The target is a response regulator receiver protein from Fibrisoma.

Target sequence: MLHRNCPLIYVVDDDADDTYVLSVLFEENHKDCTVRFLKDGSDLMIRLTHSLDGRLPDLILLDLHMPILSGKEILQLLACDEQLRSIPVAVMSGSDEESVVKYCFQLGAAAFISKIKSYPQLVQAVDGLMKQCLFSTAD

Starting nanobody, numbered sequentially along the chain: QVQLQESGGGLVQPGGSLRLSCAASGDVPSILRIGWYRQSPGKQRELVATIQVWDPGGHVYSVKGRFTISRENAKNAWYLQMNSLKPEDTGVYYCHALTVRREESWGQGTQVTVSS

Computed backbone of the complex, before any changes:
């Protein structure tokens, strides 16, 4: 066993269809990961600030459209905290317009994944992002 | 740490083209995203093109379709191809890298001047 625990991934999305698709994706392609599905930004911030998993996630997949705390507000909150701002956040959105993509990057998103991808394309995108985030942090 | 060095800037006539290069060194495997930003006289720095290095689909943001970002195959270098240049494209162009730890690195910048 390397010094690194199993990868911990947070998925923040209130849409049941999206979370089901992602749950199947991780179960079929990333069985060695621990994935937490969170309904909104409040659940996310509570879990992060109270260390409910005993460590920070290696990656957050964040839906842009959520009630109460938007993806924009969540990105800003994470950037203000010294420990939390190092967590890579990939924004997921049903729109891939250039203005949306540029806006997400200006807010500090590390990555952008369009939800309009076919399932195989989504698998490839998540797989590529996971490999980059997890292998790049290994000592 | 990632270190970035730009090159390829210069003087060009309107309608012309330039190809900027960004060479990266250091912890290159940690890079998630490479971007090009420009700072025009009297304006703030703005994103003009970016590429997600991990995305096999080559997802790229570029302003108005005139700028294309690409990676030299399996190398630590990225290019910004700028076509149909206009005087308003004049400015200092910076290469930018964002790592998996959200650390940012900037090059020193390269001047692009579009003038008759």
């Amino acid at each position: 066993m390397l010094h690194r625990n199993c990868p911990l991934i947070y998925v923040v999305d209130d849409d049941a269809d999206d979370t089901y698709v992602l749950s199947v994706l991780f179960e079929e392609n990333h069985k060695d990961c621990t994935v937490r599905f969170l309904k909104d930004g409040s659940d996310l911030m509570i879990r992060l600030t109270h260390s409910l998993d005993g460590r920070l996630p290696d990656l957050i997949l964040l839906d842009l459209h959520m009630p109460i705390l938007s993806g924009k507000e969540i990105l800003q909150l994470l950037a203000c905290d010294e420990q939390l701002r190092s967590i890579p956040v990939a924004v997921m959105s049903g729109s891939d317009e250039e203005s949306v993509v540029k806006y997400c990057f200006q807010l500090g998103a590390a990555a952008f994944i369009s939800k309009i991808k076919s399932y195989p394309q989504l698998v490839q995108a998540v797989d590529g992002l996971m490999k980059q985030c997890l292998f790049s942090t290994a000592d | 740490q990632v270190q970035l060095q730009e090159s390829g800037g210069g003087l060009v006539q309107p309608g012309g083209s330039l190809r900027l290069s960004c060479a990266a060194s250091g912890d290159v495997p940690s890079i998630l995203r490479i971007g090009w930003y420009r700072q025009s006289p009297g304006k703030q720095r703005e994103l003009v093109a970016t590429i997600q290095v991990w995305d096999p689909g080559g997802h790229v943001y570029s302003v108005k379709g005139r700028f294309t970002i690409s990676r030299e195959n399996a190398k630590n270098a990225w290019y910004l191809q700028m076509n149909s240049l206009k005087p308003e494209d004049t400015g200092v162009y910076y290469c930018h890298a964002l790592t998996v730890r959200r650390e940012e690195s900037w090059g020193q910048g390269t001047q692009v001047t579009v003038s008759s």

All structures and outcomes here are computed predictions, with no binding measurements behind them.

The first mutant changed the nanobody's I to E at position 31, V to T at 100, R to N at 101 and R to Y at 102. On the target, I31 had made a backbone hydrogen bond to Q132, V100 had rested against Q132, C133 and S136, and R101 had grazed S86 and S136. R102 had lain along R85 to P88, hydrogen-bonding to the backbone of R85 and G108.

The result was a much poorer predicted binder, with no reliable pose. Losing R102's hydrogen bonds may have contributed, but no mutation could be singled out.

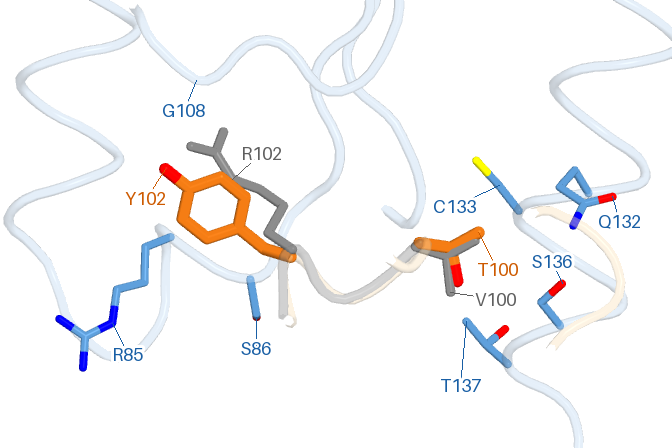
R to Y at 102 and V to T at 100, overlaid on the earlier pose near target R85, G108 and C133, with old side chains gray, new ones orange and target residues blue. Here and below, any dashes link polar atoms that lie close in one sampled model; the description keeps to bonds found in a majority of the models.

Next came V to T at position 53, W to F at 54, D to E at 55 and E to G at 103. W54, in CDR2, had covered the target's A111, I113, A125, G128, L129 and Q132. V53 had only brushed target Q132, and the other two had no stable contacts.

This was a better predicted binder, and all four mutations were carried forward. F54 kept the hydrophobic patch of target A111, A125, G128 and L129, while E55 formed a salt bridge with target K117. Glutamate's extra reach plausibly helped, though it was not tested alone.

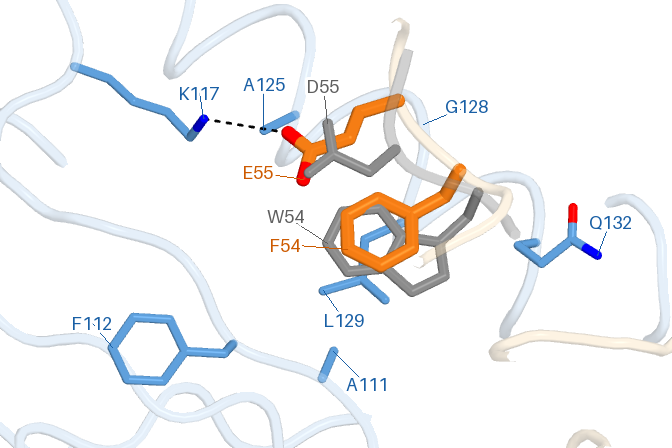
W to F at 54 and D to E at 55, with target A111, K117, A125 and L129.

The third mutant changed R to L at position 33 and L to F at 98. R33, in CDR1, had leaned on target F105 and hydrogen-bonded to the backbone of A109 and A110. L98, in CDR3, had touched target A110.

The pair made a far poorer predicted binder. Both new side chains met target A110, but leucine could not supply arginine's hydrogen bonds, and the nanobody's V60 lost target F105 and F112. Those losses may have mattered in this setting.

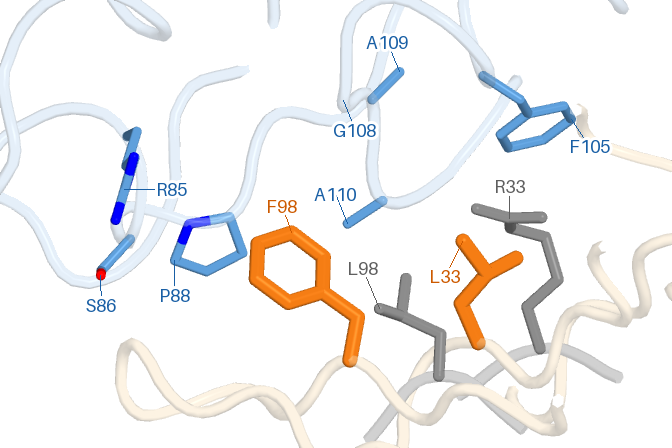
R to L at 33 and L to F at 98, with target F105, A109 and A110.

Another mutant combined L to I at position 32, Q to F at 52, R to Q at 101 and R to G at 102. L32 had touched target A110, Q132 and C133, and Q52 had hydrogen-bonded to target F112's backbone. R101 had formed a salt bridge with target D58, and R102 had contacted target R85 and S86.

It was a much poorer predicted binder and had no dependable pose. Removing several polar anchors at once was a likely cause.

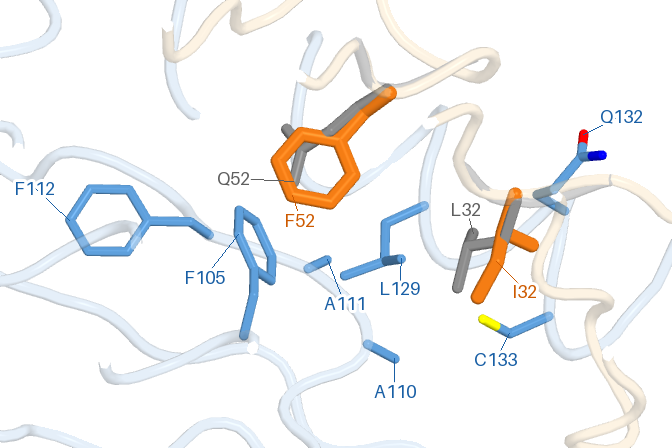
L to I at 32 and Q to F at 52, overlaid on the earlier pose near target A110, F112 and Q132.

The fifth mutant restored F to W at position 54 and E to D at 55, adding T to S at 99 and R to K at 102. F54 had occupied the hydrophobic patch, E55 had paired with target K117, R102 had met target R85 and S86, and T99 had no steady partner.

As a predicted binder it was about equal to the best design so far, which stayed. W54 regained target I113 and Q132, D55 barely reached K117, and the nanobody's K102 hydrogen-bonded to target G108's backbone. Gains may have offset losses, so the salt bridge looked dispensable.

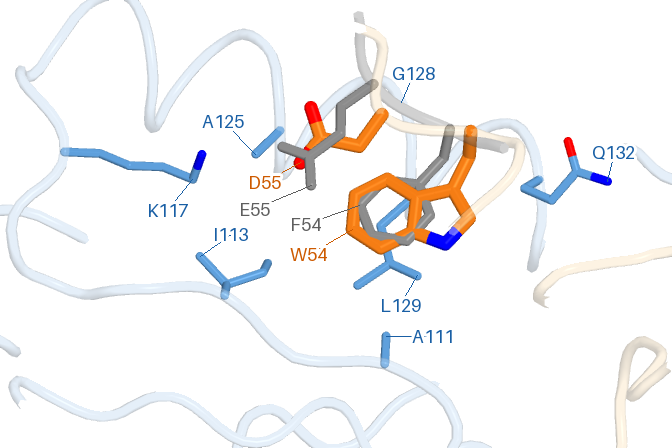
F to W at 54 and E to D at 55, with target I113, K117 and L129.

Then came P to S at position 29, I to L at 31, F to V at 54 and L to G at 98. P29 had grazed target Q132, and I31's backbone had bonded to it. F54 had covered its patch, and L98 had touched target A110.

This mutant proved a far poorer predicted binder. V54 reached only target G128 and L129, G98 had no steady contact, and the bonds to target Q132 and D58 disappeared. The smaller side chains probably left hydrophobic surface uncovered.

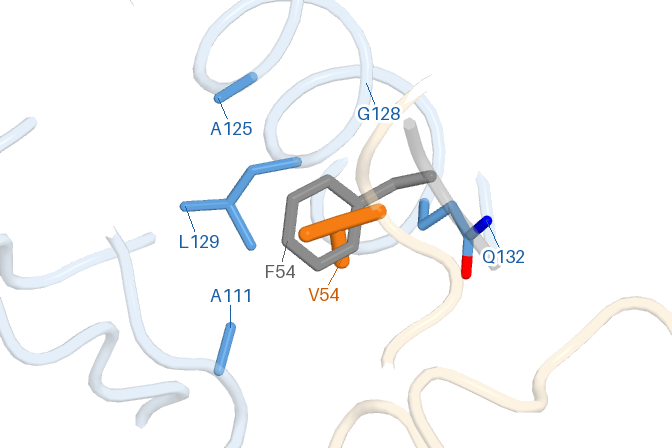
F to V at 54, with target A111, A125, G128 and L129.

The seventh mutant changed D to N at position 27 and V to M at 100. D27 had no stable contact, while V100 had touched only target C133.

It was neither a better nor a poorer predicted binder and was not kept. The longer, flexible methionine added target P88, L129 and Q132, but the nanobody's L32, L47 and R102 lost contacts, perhaps cancelling the gain.

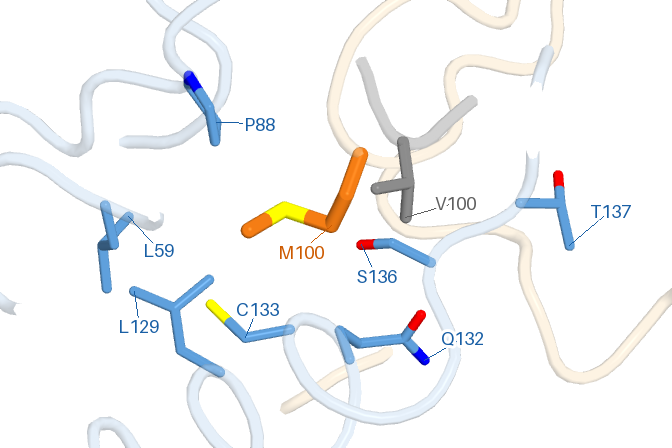
V to M at 100, with target P88, L129, Q132 and C133.

The following mutant carried R to I at position 33, Q to M at 52, F to L at 54 and E to G at 55. R33 and Q52 had bonded to the target's backbone at A109, A110 and F112. F54 had sat on the hydrophobic patch, and E55 had paired with target K117.

A much poorer predicted binder resulted, with no trustworthy pose. Giving up the ring and these polar links together was probably too much.

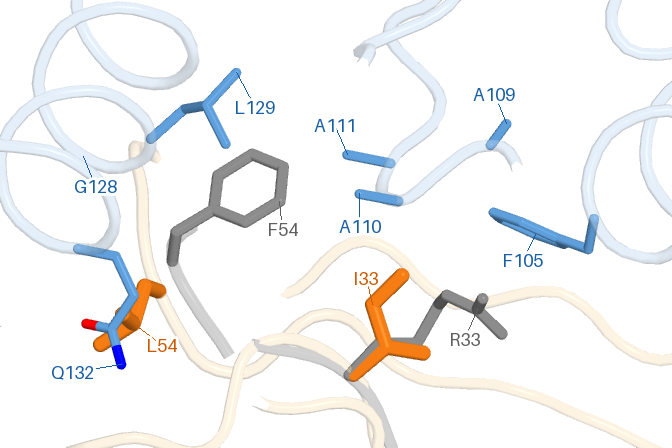
F to L at 54 and R to I at 33, overlaid on the earlier pose near target F105, A110 and L129.

The ninth mutant paired P to R at position 29 with R to L at 33. P29 had skimmed target Q132, while R33 had touched target F105 and bonded to the backbone of A109 and A110.

This was a far poorer predicted binder. R29 found target F135, but L33 touched only F105, and the nanobody's framework E46 lost its salt bridge with target K102. Here the new contacts apparently did not cover the loss of polar ones.

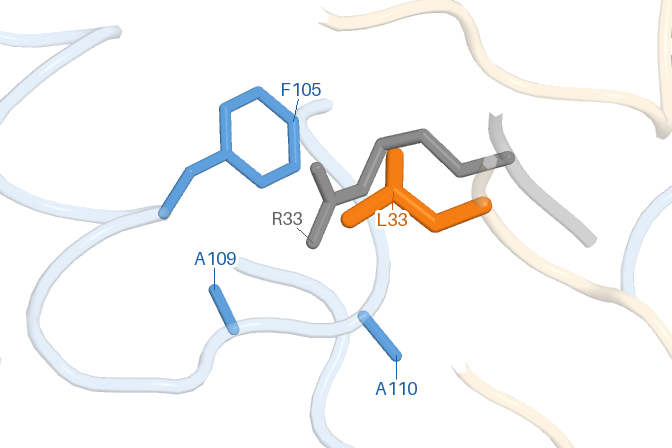
R to L at 33, with target F105, A109 and A110.

Next were P to H at position 29, E to S at 55, V to N at 100 and R to Q at 102. On the target, the old residues had respectively grazed Q132, paired with K117, touched C133, and met R85 and S86.

The combination was a poorer predicted binder. H29 and N100 both gained hydrogen bonds to target Q132, but the salt bridges to target K117 and D58 were gone, which may have outweighed them.

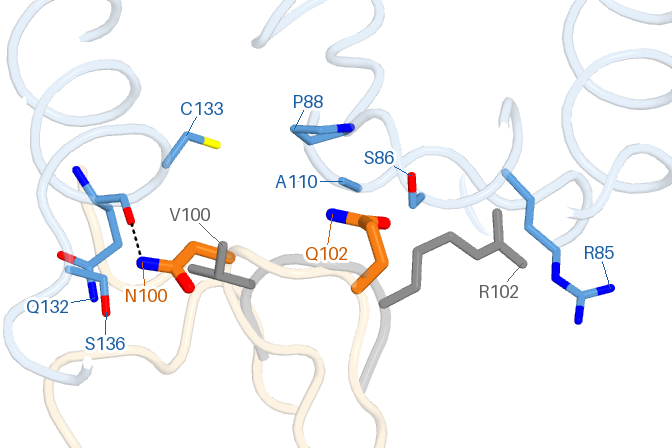
R to Q at 102 and V to N at 100, with target S86, P88, Q132 and C133.

The eleventh mutant changed S to G at position 30, L to F at 98, T to E at 99 and V to M at 100. S30 had brushed target Q132, L98 had touched A110 and V100 had touched C133. T99 had no steady partner.

It emerged as a better predicted binder and became the best design so far. M100 spread across target P88, Q132, C133 and S136, F98 stayed on A110, and the nanobody's P29 gained target F135. Broader packing may have helped, but M100 had brought no gain earlier, so credit belonged to the set.

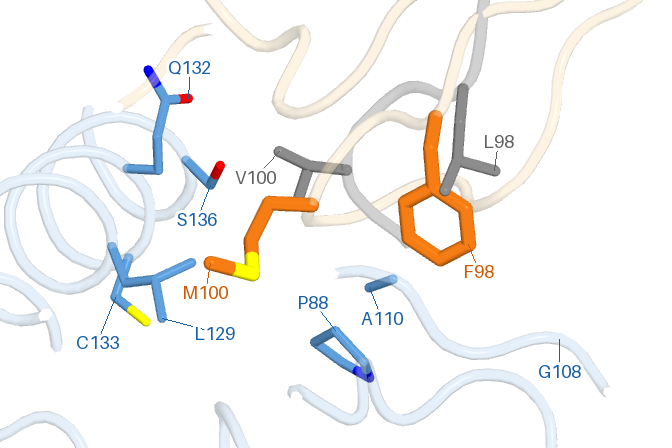
V to M at 100 and L to F at 98, with target P88, A110, C133 and S136.

On that new base came R to Y at position 33 and F to H at 54. R33 had still met target F105 and the backbone of A109 and A110, and F54 had still covered its patch.

These gave a poorer predicted binder. Y33 packed against target F105 and A110 without arginine's hydrogen bonds, although the nanobody's Y37 gained one to F105's backbone. H54 lost target A111, and its more polar ring probably suited the patch less well.

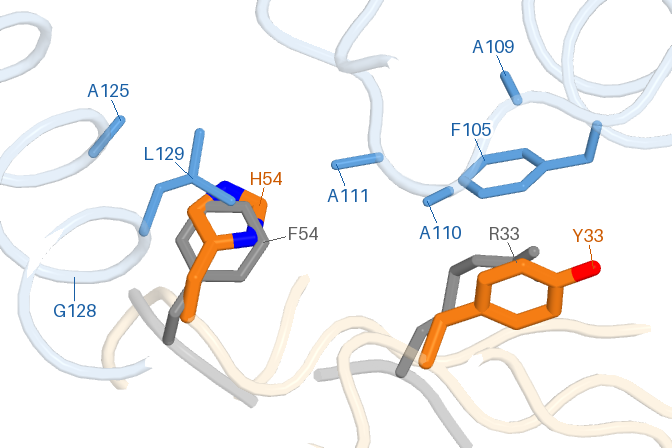
F to H at 54 and R to Y at 33, with target F105, A111 and L129.

The thirteenth mutant revisited P to R at position 29 and R to L at 33. By now P29 had a backbone hydrogen bond to target Q132 and touched F135, while R33's contacts were unchanged.

This time the pair made a better predicted binder, and both were kept. R29 lay against target F135, L33 covered F105 and A110, Y37 bonded to target F105's backbone, and F98 gained target I87. The intervening mutations at 30 and 98 to 100 had reversed the pair's effect, perhaps by letting the loops pack more closely. F98 alone had not rescued L33 in the third mutant.

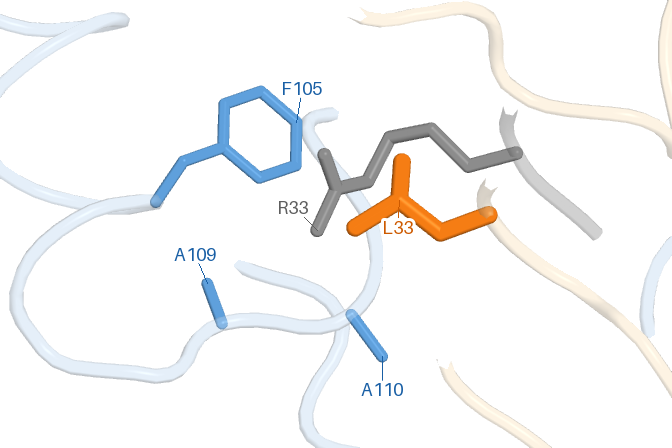
R to L at 33, with target F105, A109 and A110.

Then followed F to W at position 54, F to L at 98, M to V at 100 and R to K at 102. F54 had held its patch, F98 had touched target I87, P88 and A110, and M100 had spanned target D58, P88, Q132, C133 and S136. R102 had only grazed target S86.

The mutant was a similar predicted binder and was set aside. L98 and V100 kept only target A110 and C133, respectively. W54's wider coverage and new backbone bonds from R29 and I31 to target Q132 may have compensated.

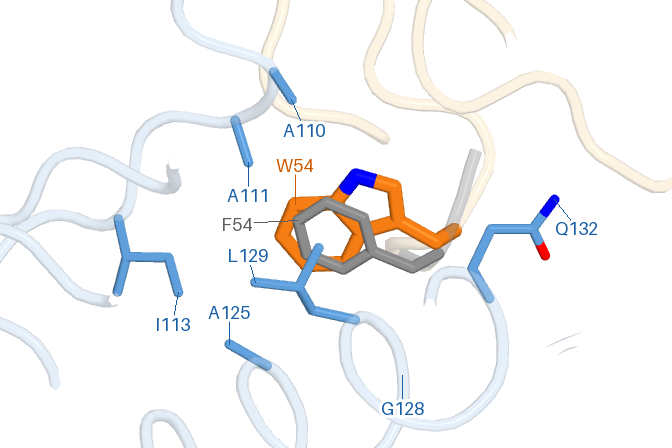
F to W at 54, with target A111, I113, L129 and Q132.

The fifteenth mutant changed I to F at position 31, L to F at 32, F to Y at 98 and R to I at 102. I31 and R102 had barely reached the target. L32 had touched target P88 and Q132, and F98 had met I87, P88 and A110.

It was a much poorer predicted binder. F32 traded target P88 for A110 and L129, Y98 kept only A110, and R101's salt bridge to target D58 vanished. The bulkier side chains may have pushed the loops out of place.

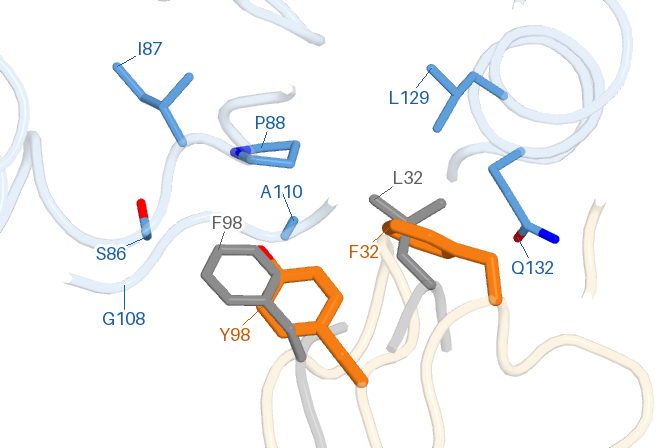
F to Y at 98 and L to F at 32, with target I87, P88, A110 and L129.

The thirteenth mutant was the best overall, a far better predicted binder than the start, with a confidently modelled interface.

Final sequence: QVQLQESGGGLVQPGGSLRLSCAASGDVRGILLIGWYRQSPGKQRELVATIQTFEPGGHVYSVKGRFTISRENAKNAWYLQMNSLKPEDTGVYYCHAFEMRRGESWGQGTQVTVSS

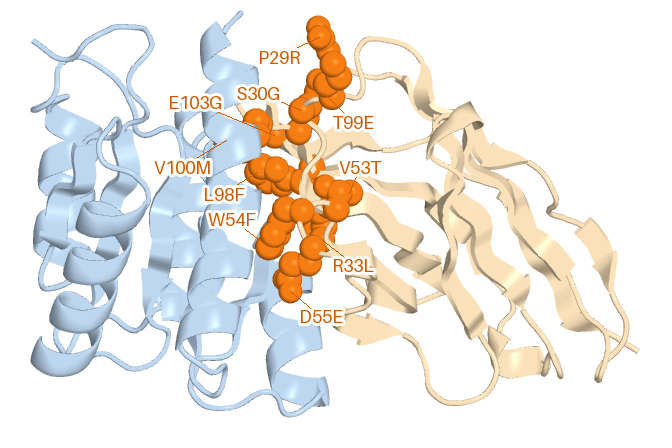
The final complex, with the target pale blue, the nanobody pale orange and side chains that differ from the start as orange spheres.

The predictions favored a large hydrophobic ring, F or W, at nanobody position 54, over target A111, A125, G128 and L129. They also favored nonpolar packing from L32, F98 and M100 around target P88, A110 and C133, although L98 and V100 were tolerated alongside W54. Target F105 was surrounded by the nanobody's L33, L47, T50 and V60, with leucine at 33 favored only once positions 30 and 98 to 100 had changed.

The favored polar links were Q52 and Y37 to the target's backbone, and salt bridges from the nanobody's E46, E55 and R101 to target K102, K117 and D58, respectively. The predictions disfavored mutants with V, L or H at 54, a replacement for Q52 or R101, an uncharged residue at 55 or 102, or extra bulk at 31 and 32. Each of those changes came with others, so they are cautions rather than isolated effects.